User: The target is virulence-associated protein D from Neisseriaceae: MYGITFELDKSDLQMFYSQGASEAYAEIAQILQPFGFTGVGNTYLCKQGNLANMMAAVEALKKQSWFSSSVRNMETFRVAEWVDLTDFVRA

The starting binder is an antibody Fv: VH: EVQLVESGGGLVQPGGSLRLSCAASGFTFSSYSMHWVRQAPGKGLEWVAGINIKVGATYYADSVKGRFTISADTSKNTAYLQMNSLRAEDTAVYYCARGEKKNAPLFAYWGQGTLVTVSS VL: DIQMTQSPSSLSASVGDRVTITCRASQDINNRLAWYQQKPGKAPKLLISWKNKLQSGVPSRFSGSGSGTDFTLTISSLQPEDFATYYCQQISSKSITFGQGTKVEIK

In silico complex, binder last:
């Protein structure tokens, strides 16, 4: 399981993307969805992906000029264990 | 159809002030960035200022920072350039231009320009 | 600021000639380059974005190429309506800059 995380510079994003931040993050979600990445805000996970799939997703984001012009950092990580605690905390 | 119409150009003395307007029509005004680009007589293009209308963020070339202010009034679909402390080197045709949604500041749409002359 | 240097500053060519105009950036601009055409008394017209993407309605005789800091606009067969001044523009930074222009004159 691979994850990606990134941070966008607000001033750069507002210069290169004429909508608001919520529209930008919605577009990022749309771009990543075909590669099996799901998430919230700046962190996405692919439970059934490999390294090649993760790099293809990263390349798709890189091709968006407004993303590439706005990114401050971008990192990948491997998730050793992922556990859903929703029912536990609701109880 | 997209239309941009500048107005407010004229003759002004050094140290004076002038406000340019860019009336926009044919598109959702708040969905795009608006920019001012100037061209001194016989010279090239110089980007001056830009505004992301949706969030209100503004950007300036170093040559005008502190003297010029870009703004927008969404109720009038109009962008403005307030020019203060004008100098002879500010003499130019001033164009307004609309940036693209995902590649602002790419300028596919321009106004006709308005002439500003700074002279004693 | 990223400085954009065009060459030549002017050129003369005949109808049918292949014309090339170069633009050099003071640093890598990651293909974030546009080309504009401006005819006397008119506003500029966007021809090419992202180094090589032709705008709608622009004739296919116009093309762009390059990478890194060095970019080229090519007109494969010059037409009488191509008499104009051409500008490159970088959009890599928040401080937008244009080249100084290249005037193309018909012989």
């Amino acid at each position: 399981m691979y994850g990606i995380t990134f941070e966008l510079d607000k001033s750069d994003l507002q210069m290169f993307y004429s909508q608001g931040a919520s529209e930008a993050y919605a577009e990022i979600a749309q771009i990543l969805q075909p590669f099996g990445f799901t998430g919230v805000g700046n962190t996405y996970l692919c439970k059934q992906g490999n390294l090649a799939n993760m790099m293809a997703a990263v390349e798709a984001l890189k091709k968006q000029s407004w993303f590439s012009s706005s990114v401050r950092n971008m990192e990948t990580f491997r998730v050793a264990e992922w556990v859903d605690l929703t029912d536990f905390v609701r109880a | 159809e997209v239309q941009l119409v500048e107005s407010g150009g004229g003759l002004v003395q050094p140290g004076g002030s002038l406000r340019l307007s860019c009336a926009a029509s044919g598109f959702t005004f708040s969905s795009y960035s608006m920019h001012w680009v100037r061209q001194a007589p016989g010279k090239g293009l110089e980007w001056v200022a830009g505004i992301n209308i949706k969030v209100g963020a503004t950007y300036y070339a170093d040559s005008v920072k502190g003297r010029f202010t870009i703004s927008a009034d969404t109720s009038k679909n109009t962008a403005y350039l307030q020019m203060n402390s004008l100098r002879a080197e500010d003499t130019a045709v001033y164009y307004c231009a609309r940036g693209e949604k995902k590649n602002a500041p790419l300028f596919a749409y321009w106004g006709q320009g308005t002439l500003v002359t700074v002279s004693s | 600021d990223i400085q954009m240097t065009q060459s030549p500053s002017s050129l003369s060519a005949s109808v049918g000639d292949r014309v090339t105009i170069t633009c050099r950036a003071s640093q890598d601009i990651n293909n974030r380059l546009a080309w504009y055409q401006q005819k006397p008394g008119k506003a500029p017209k966007l021809l090419i974005s992202w180094k090589n993407k032709l705008q709608s309605g622009v004739p296919s005789r116009f093309s762009g190429s390059g990478s890194g800091t060095d970019f080229t606009l090519t007109i494969s067969s010059l037409q009488p309506e191509d008499f104009a001044t051409y500008y490159c523009q970088q959009i890599s930074s928040k401080s937008i800059t244009f080249g100084q222009g290249t005037k193309v004159e018909i012989k």

Where does it sit on the target?

Reply: It covers the target's helix and loop from S11 to E27, plus a helical patch from S65 to S69. Numbering is sequential along each chain, not an antibody scheme. All structures and changes in binding here are predictions, not measurements. Each mutant is compared with the parent, the best design so far.

User: Does heavy-chain Y59D leave binding better or worse?

Reply: Far worse, by prediction. In CDR-H2, Y59 packs against target Q14 and M15 and hydrogen-bonds to the backbone of S11 and M15. The mutant yields no reliable pose; a short, charged aspartate probably cannot replace the ring.

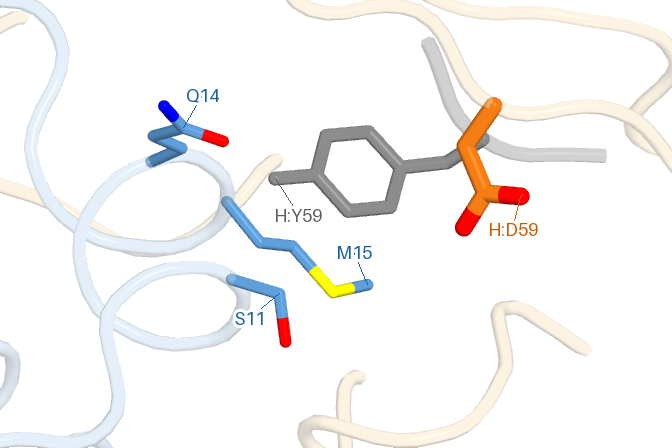
Heavy-chain Y59D near target S11, Q14 and M15, with the old side chain gray, the new one orange and target residues blue. Each close-up shows one of several predicted models, with close polar atoms joined by dashes; the text counts only contacts that most of the models share.

User: Should heavy-chain Y32S go into affinity maturation?

Reply: No, it is predicted to undermine binding. Either residue only grazes target S18, but heavy-chain S31 and K101 each lose a hydrogen bond to S18. The tyrosine may brace those loops.

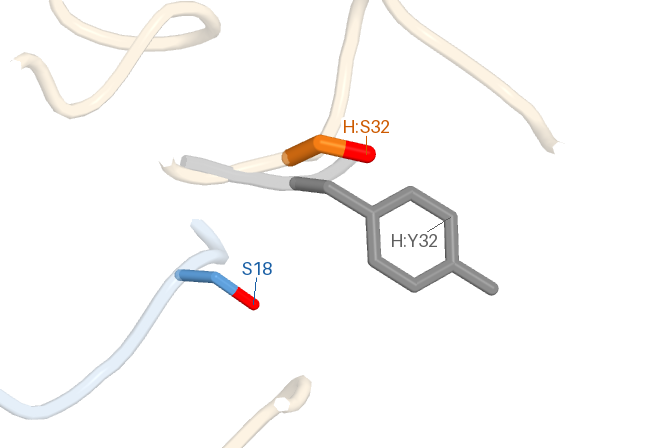
Heavy-chain Y32S beside target S18.

User: How does light-chain K94H alter the interaction?

Reply: The modelled interaction is essentially unaltered. In CDR-L3, lysine's salt bridge to target D12 becomes a hydrogen bond, and packing on M15 persists.

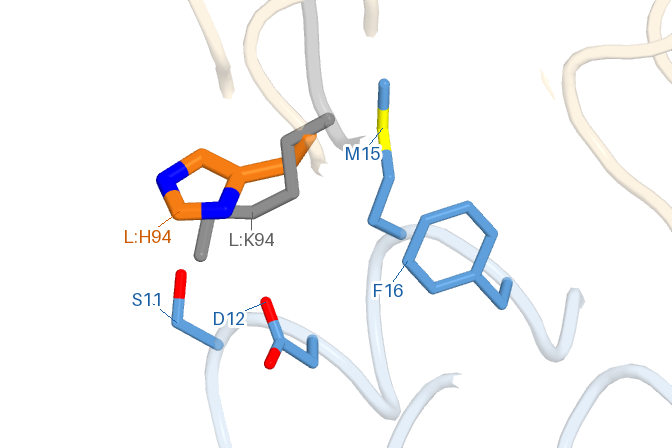
Light-chain K94H with target S11, D12, M15 and F16.

User: How does light-chain K94I compare with the parent?

Reply: It probably matches the parent's predicted binding. Isoleucine rests against target D12 and M15 with no polar bond, suggesting the salt bridge is dispensable.

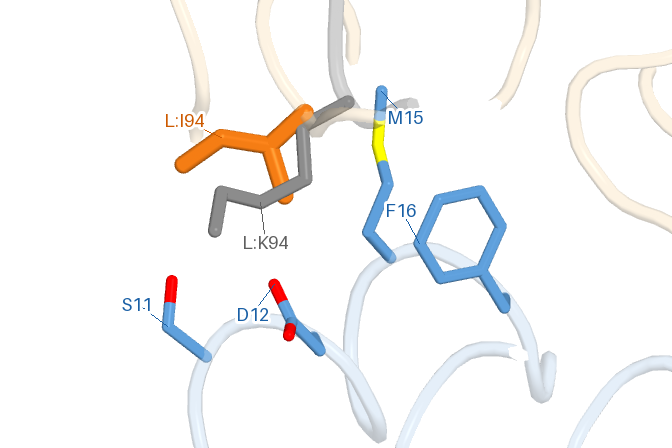
Light-chain K94I with target S11, D12, M15 and F16.

User: Is heavy-chain S33H/light-chain W50Q a gain-of-binding mutant?

Reply: No, it is predicted to be neutral. H33 reaches further than serine, hydrogen-bonding to the backbone of target Q14 and Y17, while Q50 trades packing on target S65 for a hydrogen bond. Heavy-chain Y59 loses its S11 bond and Q14 packing, so gains and losses may cancel.

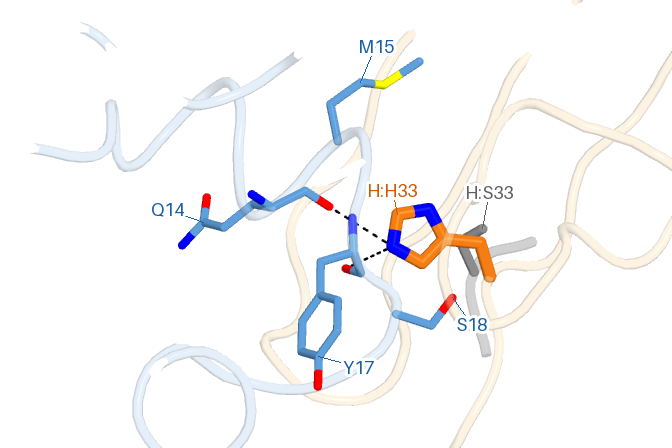
Heavy-chain S33H with target Q14, M15, Y17 and S18.

User: Does heavy-chain S31D/A104P make a better or a worse binder?

Reply: A worse one, as modelled. D31 retains the backbone's bonds to target S18 and Q19, and P104 packs on F16, which alanine only brushes. However, heavy-chain K54 exchanges its salt bridge with target E23 for a hydrogen bond to Q19. Neither mutation is isolated.

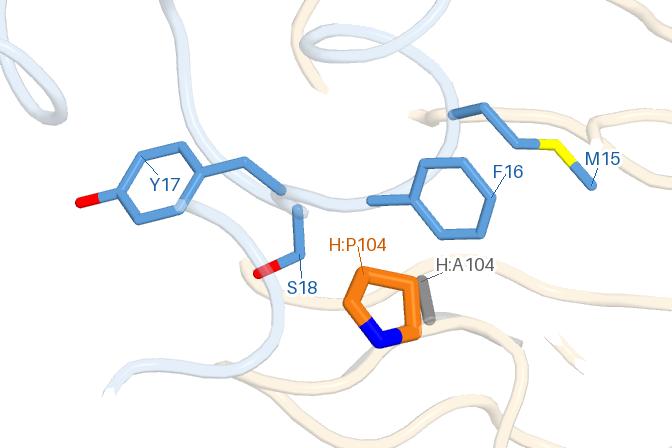
Heavy-chain A104P with target M15, F16, Y17 and S18.

User: Is binding better or worse with heavy-chain K102V/light-chain K94R?

Reply: Predicted binding is worse. In CDR-H3, valine still packs on target Y17 and W66 but forfeits lysine's salt bridge to E27. R94 adds one to target D9 while keeping D12. Since position 94 tolerates other changes, K102V is the likelier cause.

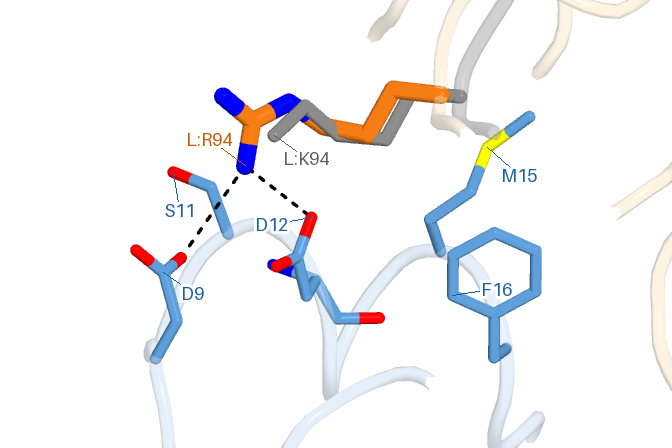
Light-chain K94R with target D9, S11, D12, M15 and F16.

User: Does heavy-chain S31R/K101R belong in affinity maturation?

Reply: It is optional; computed binding seems unaffected. Position 31 bonds to target S18 and Q19, and position 101 to S18, through backbone atoms that the arginines also supply.

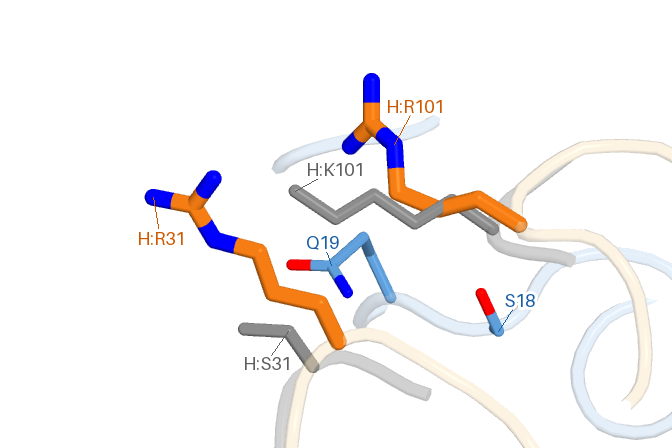
Heavy-chain S31R/K101R beside target S18 and Q19.

User: What does light-chain R32K do to the interaction?

Reply: It enhances the predicted interaction and becomes the parent. In CDR-L1, lysine keeps arginine's hydrogen bonds to target S69 and the S65 backbone, and turns packing on S68 into another. Its compact amine may fit better among these serines. Heavy-chain H35 also packs on target M15, though that occurs in neutral mutants too.

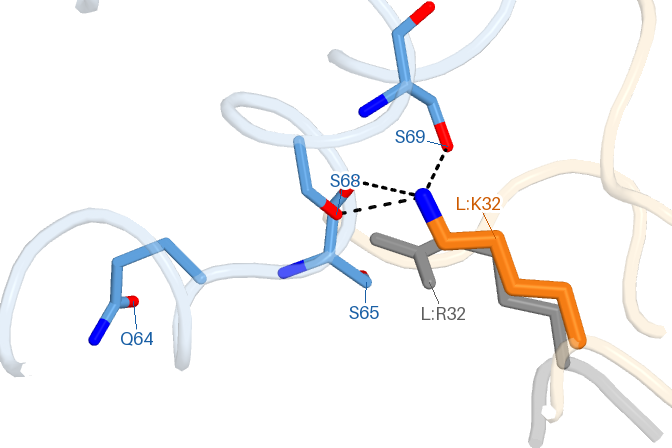
Light-chain R32K with target Q64, S65, S68 and S69.

User: How does heavy-chain Y59A measure up against this parent?

Reply: It is expected to underperform by a wide margin, with no dependable pose. Alanine removes the ring lying on target S11, Q14 and M15 without adding charge, so lost bulk probably matters in Y59D too.

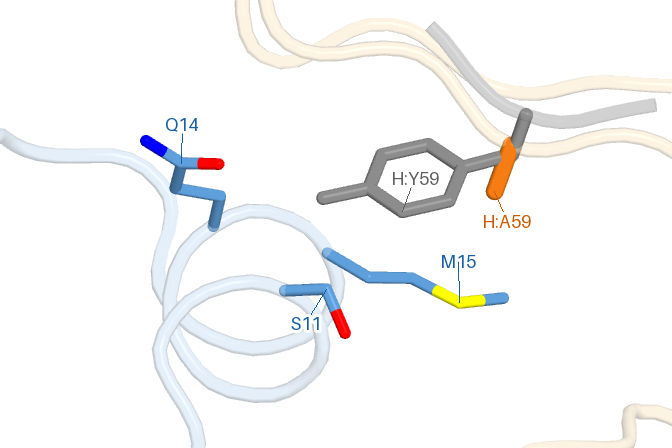
Heavy-chain Y59A with target S11, Q14 and M15.

User: Does heavy-chain A57N/K102F gain binding?

Reply: No, the predicted loss is large, and no credible pose emerges. Asparagine may crowd the spot where A57 meets target Q14, and phenylalanine cannot form K102's salt bridge to target E27. Either or both could be responsible.

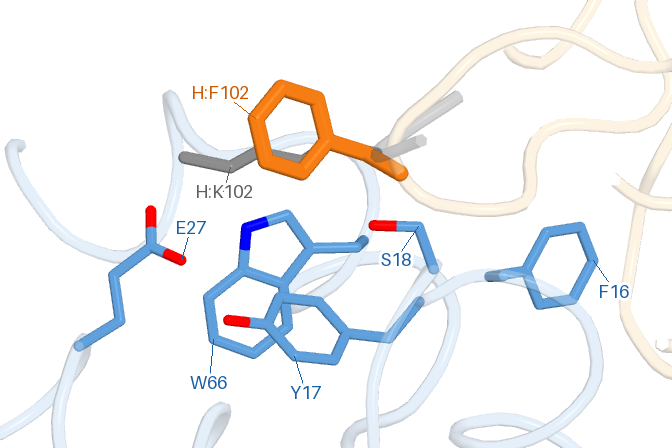
Heavy-chain K102F with target F16, Y17, S18, E27 and W66.

User: Is heavy-chain S31D/K102Y a better or a worse binder?

Reply: Worse, in the prediction. Y102 packs on target Y17 alone, giving up E27, S65 and W66. D31 keeps its backbone bonds, but heavy-chain K54 again abandons target E23. That happens in both S31D mutants, hinting that the aspartate diverts the lysine.

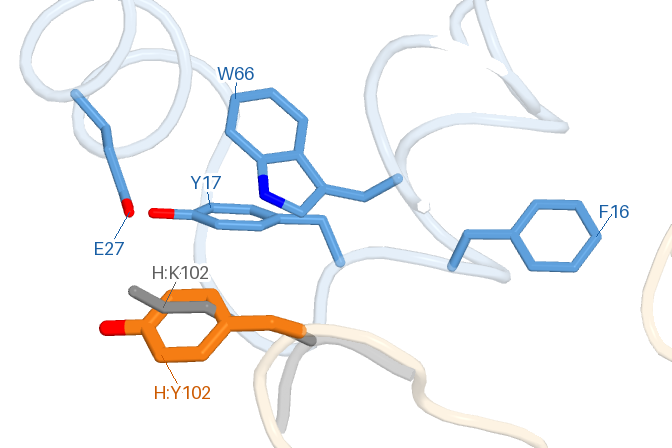
Heavy-chain K102Y with target F16, Y17, E27 and W66.

User: Tell me whether heavy-chain Y59F/P105A leaves binding better or worse.

Reply: Better, by prediction, and both mutations carry forward. F59 loses the hydroxyl's hydrogen bonds but still packs on target Q14 and M15. A105 leaves M15 and stays on F16, while neighboring A104 gains a backbone-to-backbone bond with target F16. Removing proline may let CDR-H3 settle, though the credit cannot be divided.

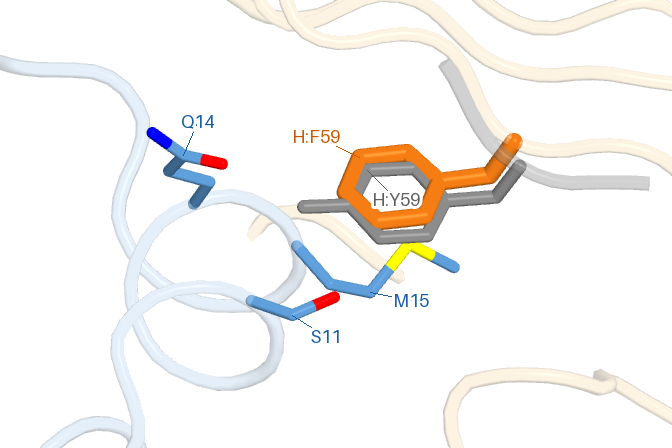
Heavy-chain Y59F with target S11, Q14 and M15.

User: Should heavy-chain F59Y/K102Y go into affinity maturation?

Reply: No, it seems to weaken modelled binding. Y59 regains its bonds to the target's S11 and M15 backbone. Y102 adds packing on target Y17 but replaces the E27 salt bridge with a hydrogen bond. Losing that charge may cost binding, although the reversion could contribute.

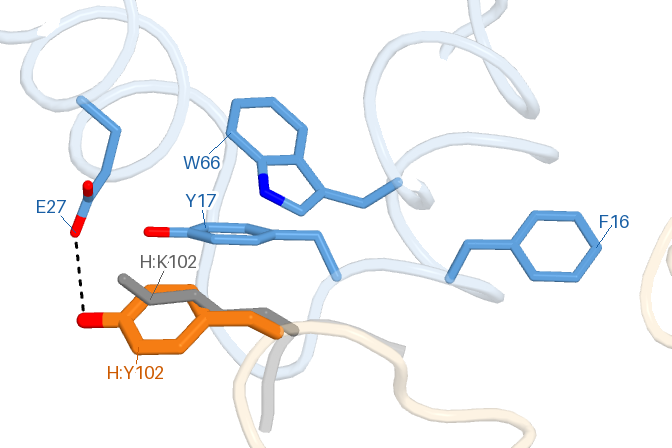
Heavy-chain K102Y with target F16, Y17, E27 and W66.

User: How does heavy-chain F59S/light-chain S93N change the interaction?

Reply: The predicted interaction is greatly diminished. Serine loses the ring's packing on target Q14 and scarcely reaches M15, while position 93 skims target F16 either way. F59S is the likely cause, given the other small residues tried there.

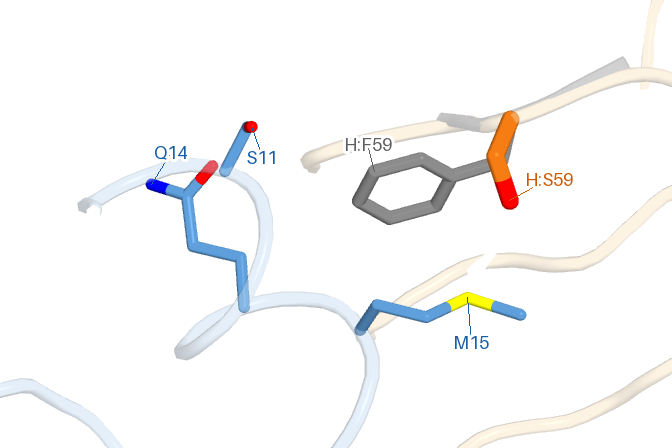
Heavy-chain F59S with target S11, Q14 and M15.

User: How does light-chain I91S fare against the parent?

Reply: It is expected to match it. Both side chains in CDR-L3 make only glancing contact with target F16 and S69, so there is probably little to lose.

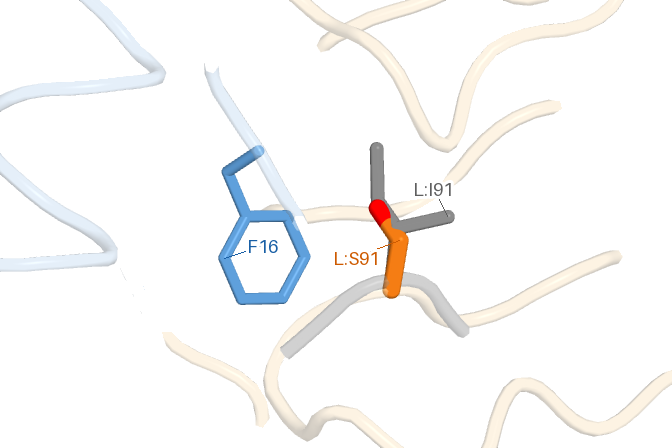
Light-chain I91S beside target F16.

User: Does heavy-chain S31T/K54W count as a gain of binding?

Reply: Yes, it gains predicted binding and becomes the parent. W54 replaces the salt bridge to target E23 with a hydrogen bond and packs on both Q19 and E23. T31 packs on Q19 instead of bonding through its backbone. Heavy-chain K101 releases target S18, while heavy-chain N52 and K102 gain bonds to the backbone of target Q19 and W66, respectively. The broad indole may cover this edge better than lysine, but neither mutation is tested alone.

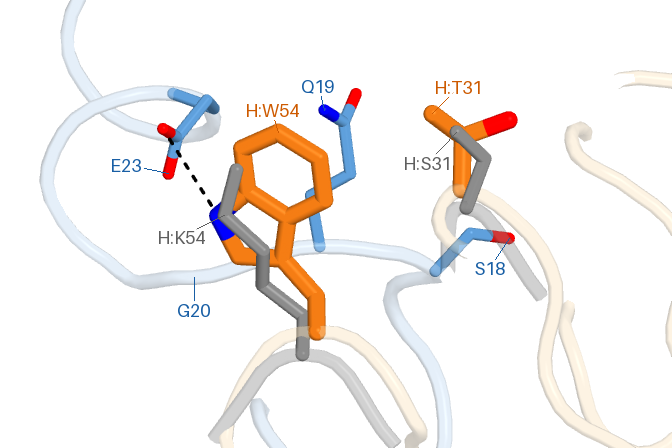
Heavy-chain S31T/K54W with target S18, Q19, G20 and E23.

User: Does light-chain Q55E make the binder better or worse?

Reply: Neither; predicted binding stays comparable. This CDR-L2 position has no lasting contact with the target before or after.

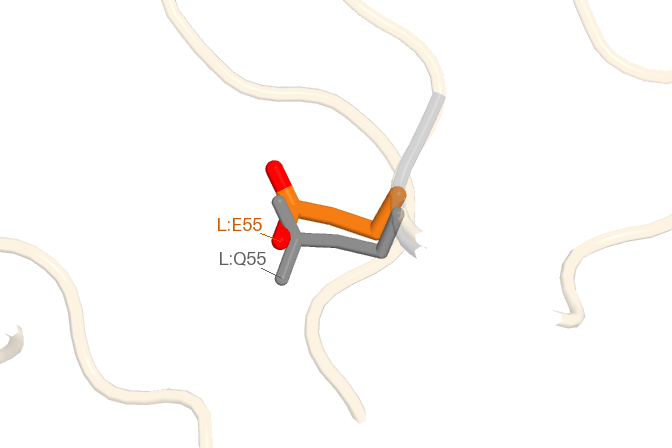
Light-chain Q55E, with no target residue near enough to draw.

User: Which design is best overall?

Reply: The one with heavy-chain S31T/K54W/Y59F/P105A and light-chain R32K, predicted to bind far better than the start through a confidently modelled interface.

Its sequence is: VH: EVQLVESGGGLVQPGGSLRLSCAASGFTFSTYSMHWVRQAPGKGLEWVAGINIWVGATFYADSVKGRFTISADTSKNTAYLQMNSLRAEDTAVYYCARGEKKNAALFAYWGQGTLVTVSS VL: DIQMTQSPSSLSASVGDRVTITCRASQDINNKLAWYQQKPGKAPKLLISWKNKLQSGVPSRFSGSGSGTDFTLTISSLQPEDFATYYCQQISSKSITFGQGTKVEIK

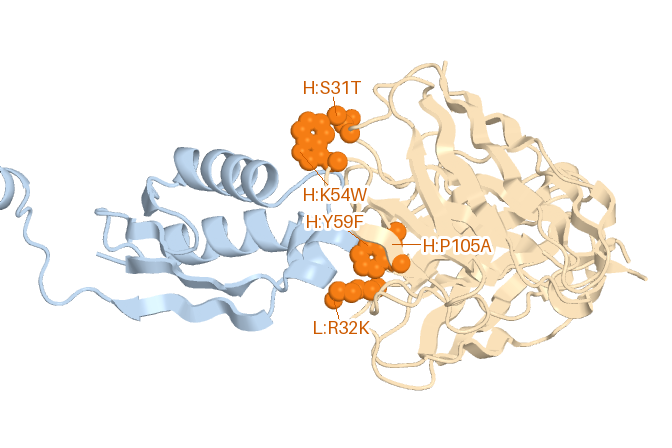
The final complex, with the target pale blue, the binder pale orange and side chains differing from the start as orange spheres.

User: What does this target want from a binder?

Reply: The predictions favor an aromatic ring at heavy-chain 59, against target Q14 and M15; its hydroxyl appears unnecessary. Heavy-chain H35 and W47 and light-chain K94 and I96 also surround M15, with position 94 accepting varied chemistry.

Around target Q19 and E23, they favor heavy-chain W54 paired with T31, while N52 holds the loop's backbone. Target F16 meets heavy-chain N103 and the small A104 and A105. At the target's serine patch, light-chain K32 is preferred to arginine, although it ends up only packing on S69, with heavy-chain N103 supplying the hydrogen bonds.

The predictions argue against small residues at heavy-chain 59 and against Y32S. Heavy-chain S31D, A57N, A104P and replacements of K102 also warrant caution, though each appears only in double mutants. K102 seems worth keeping even though its final bonds are to the target's K63 and W66 backbone rather than to E27.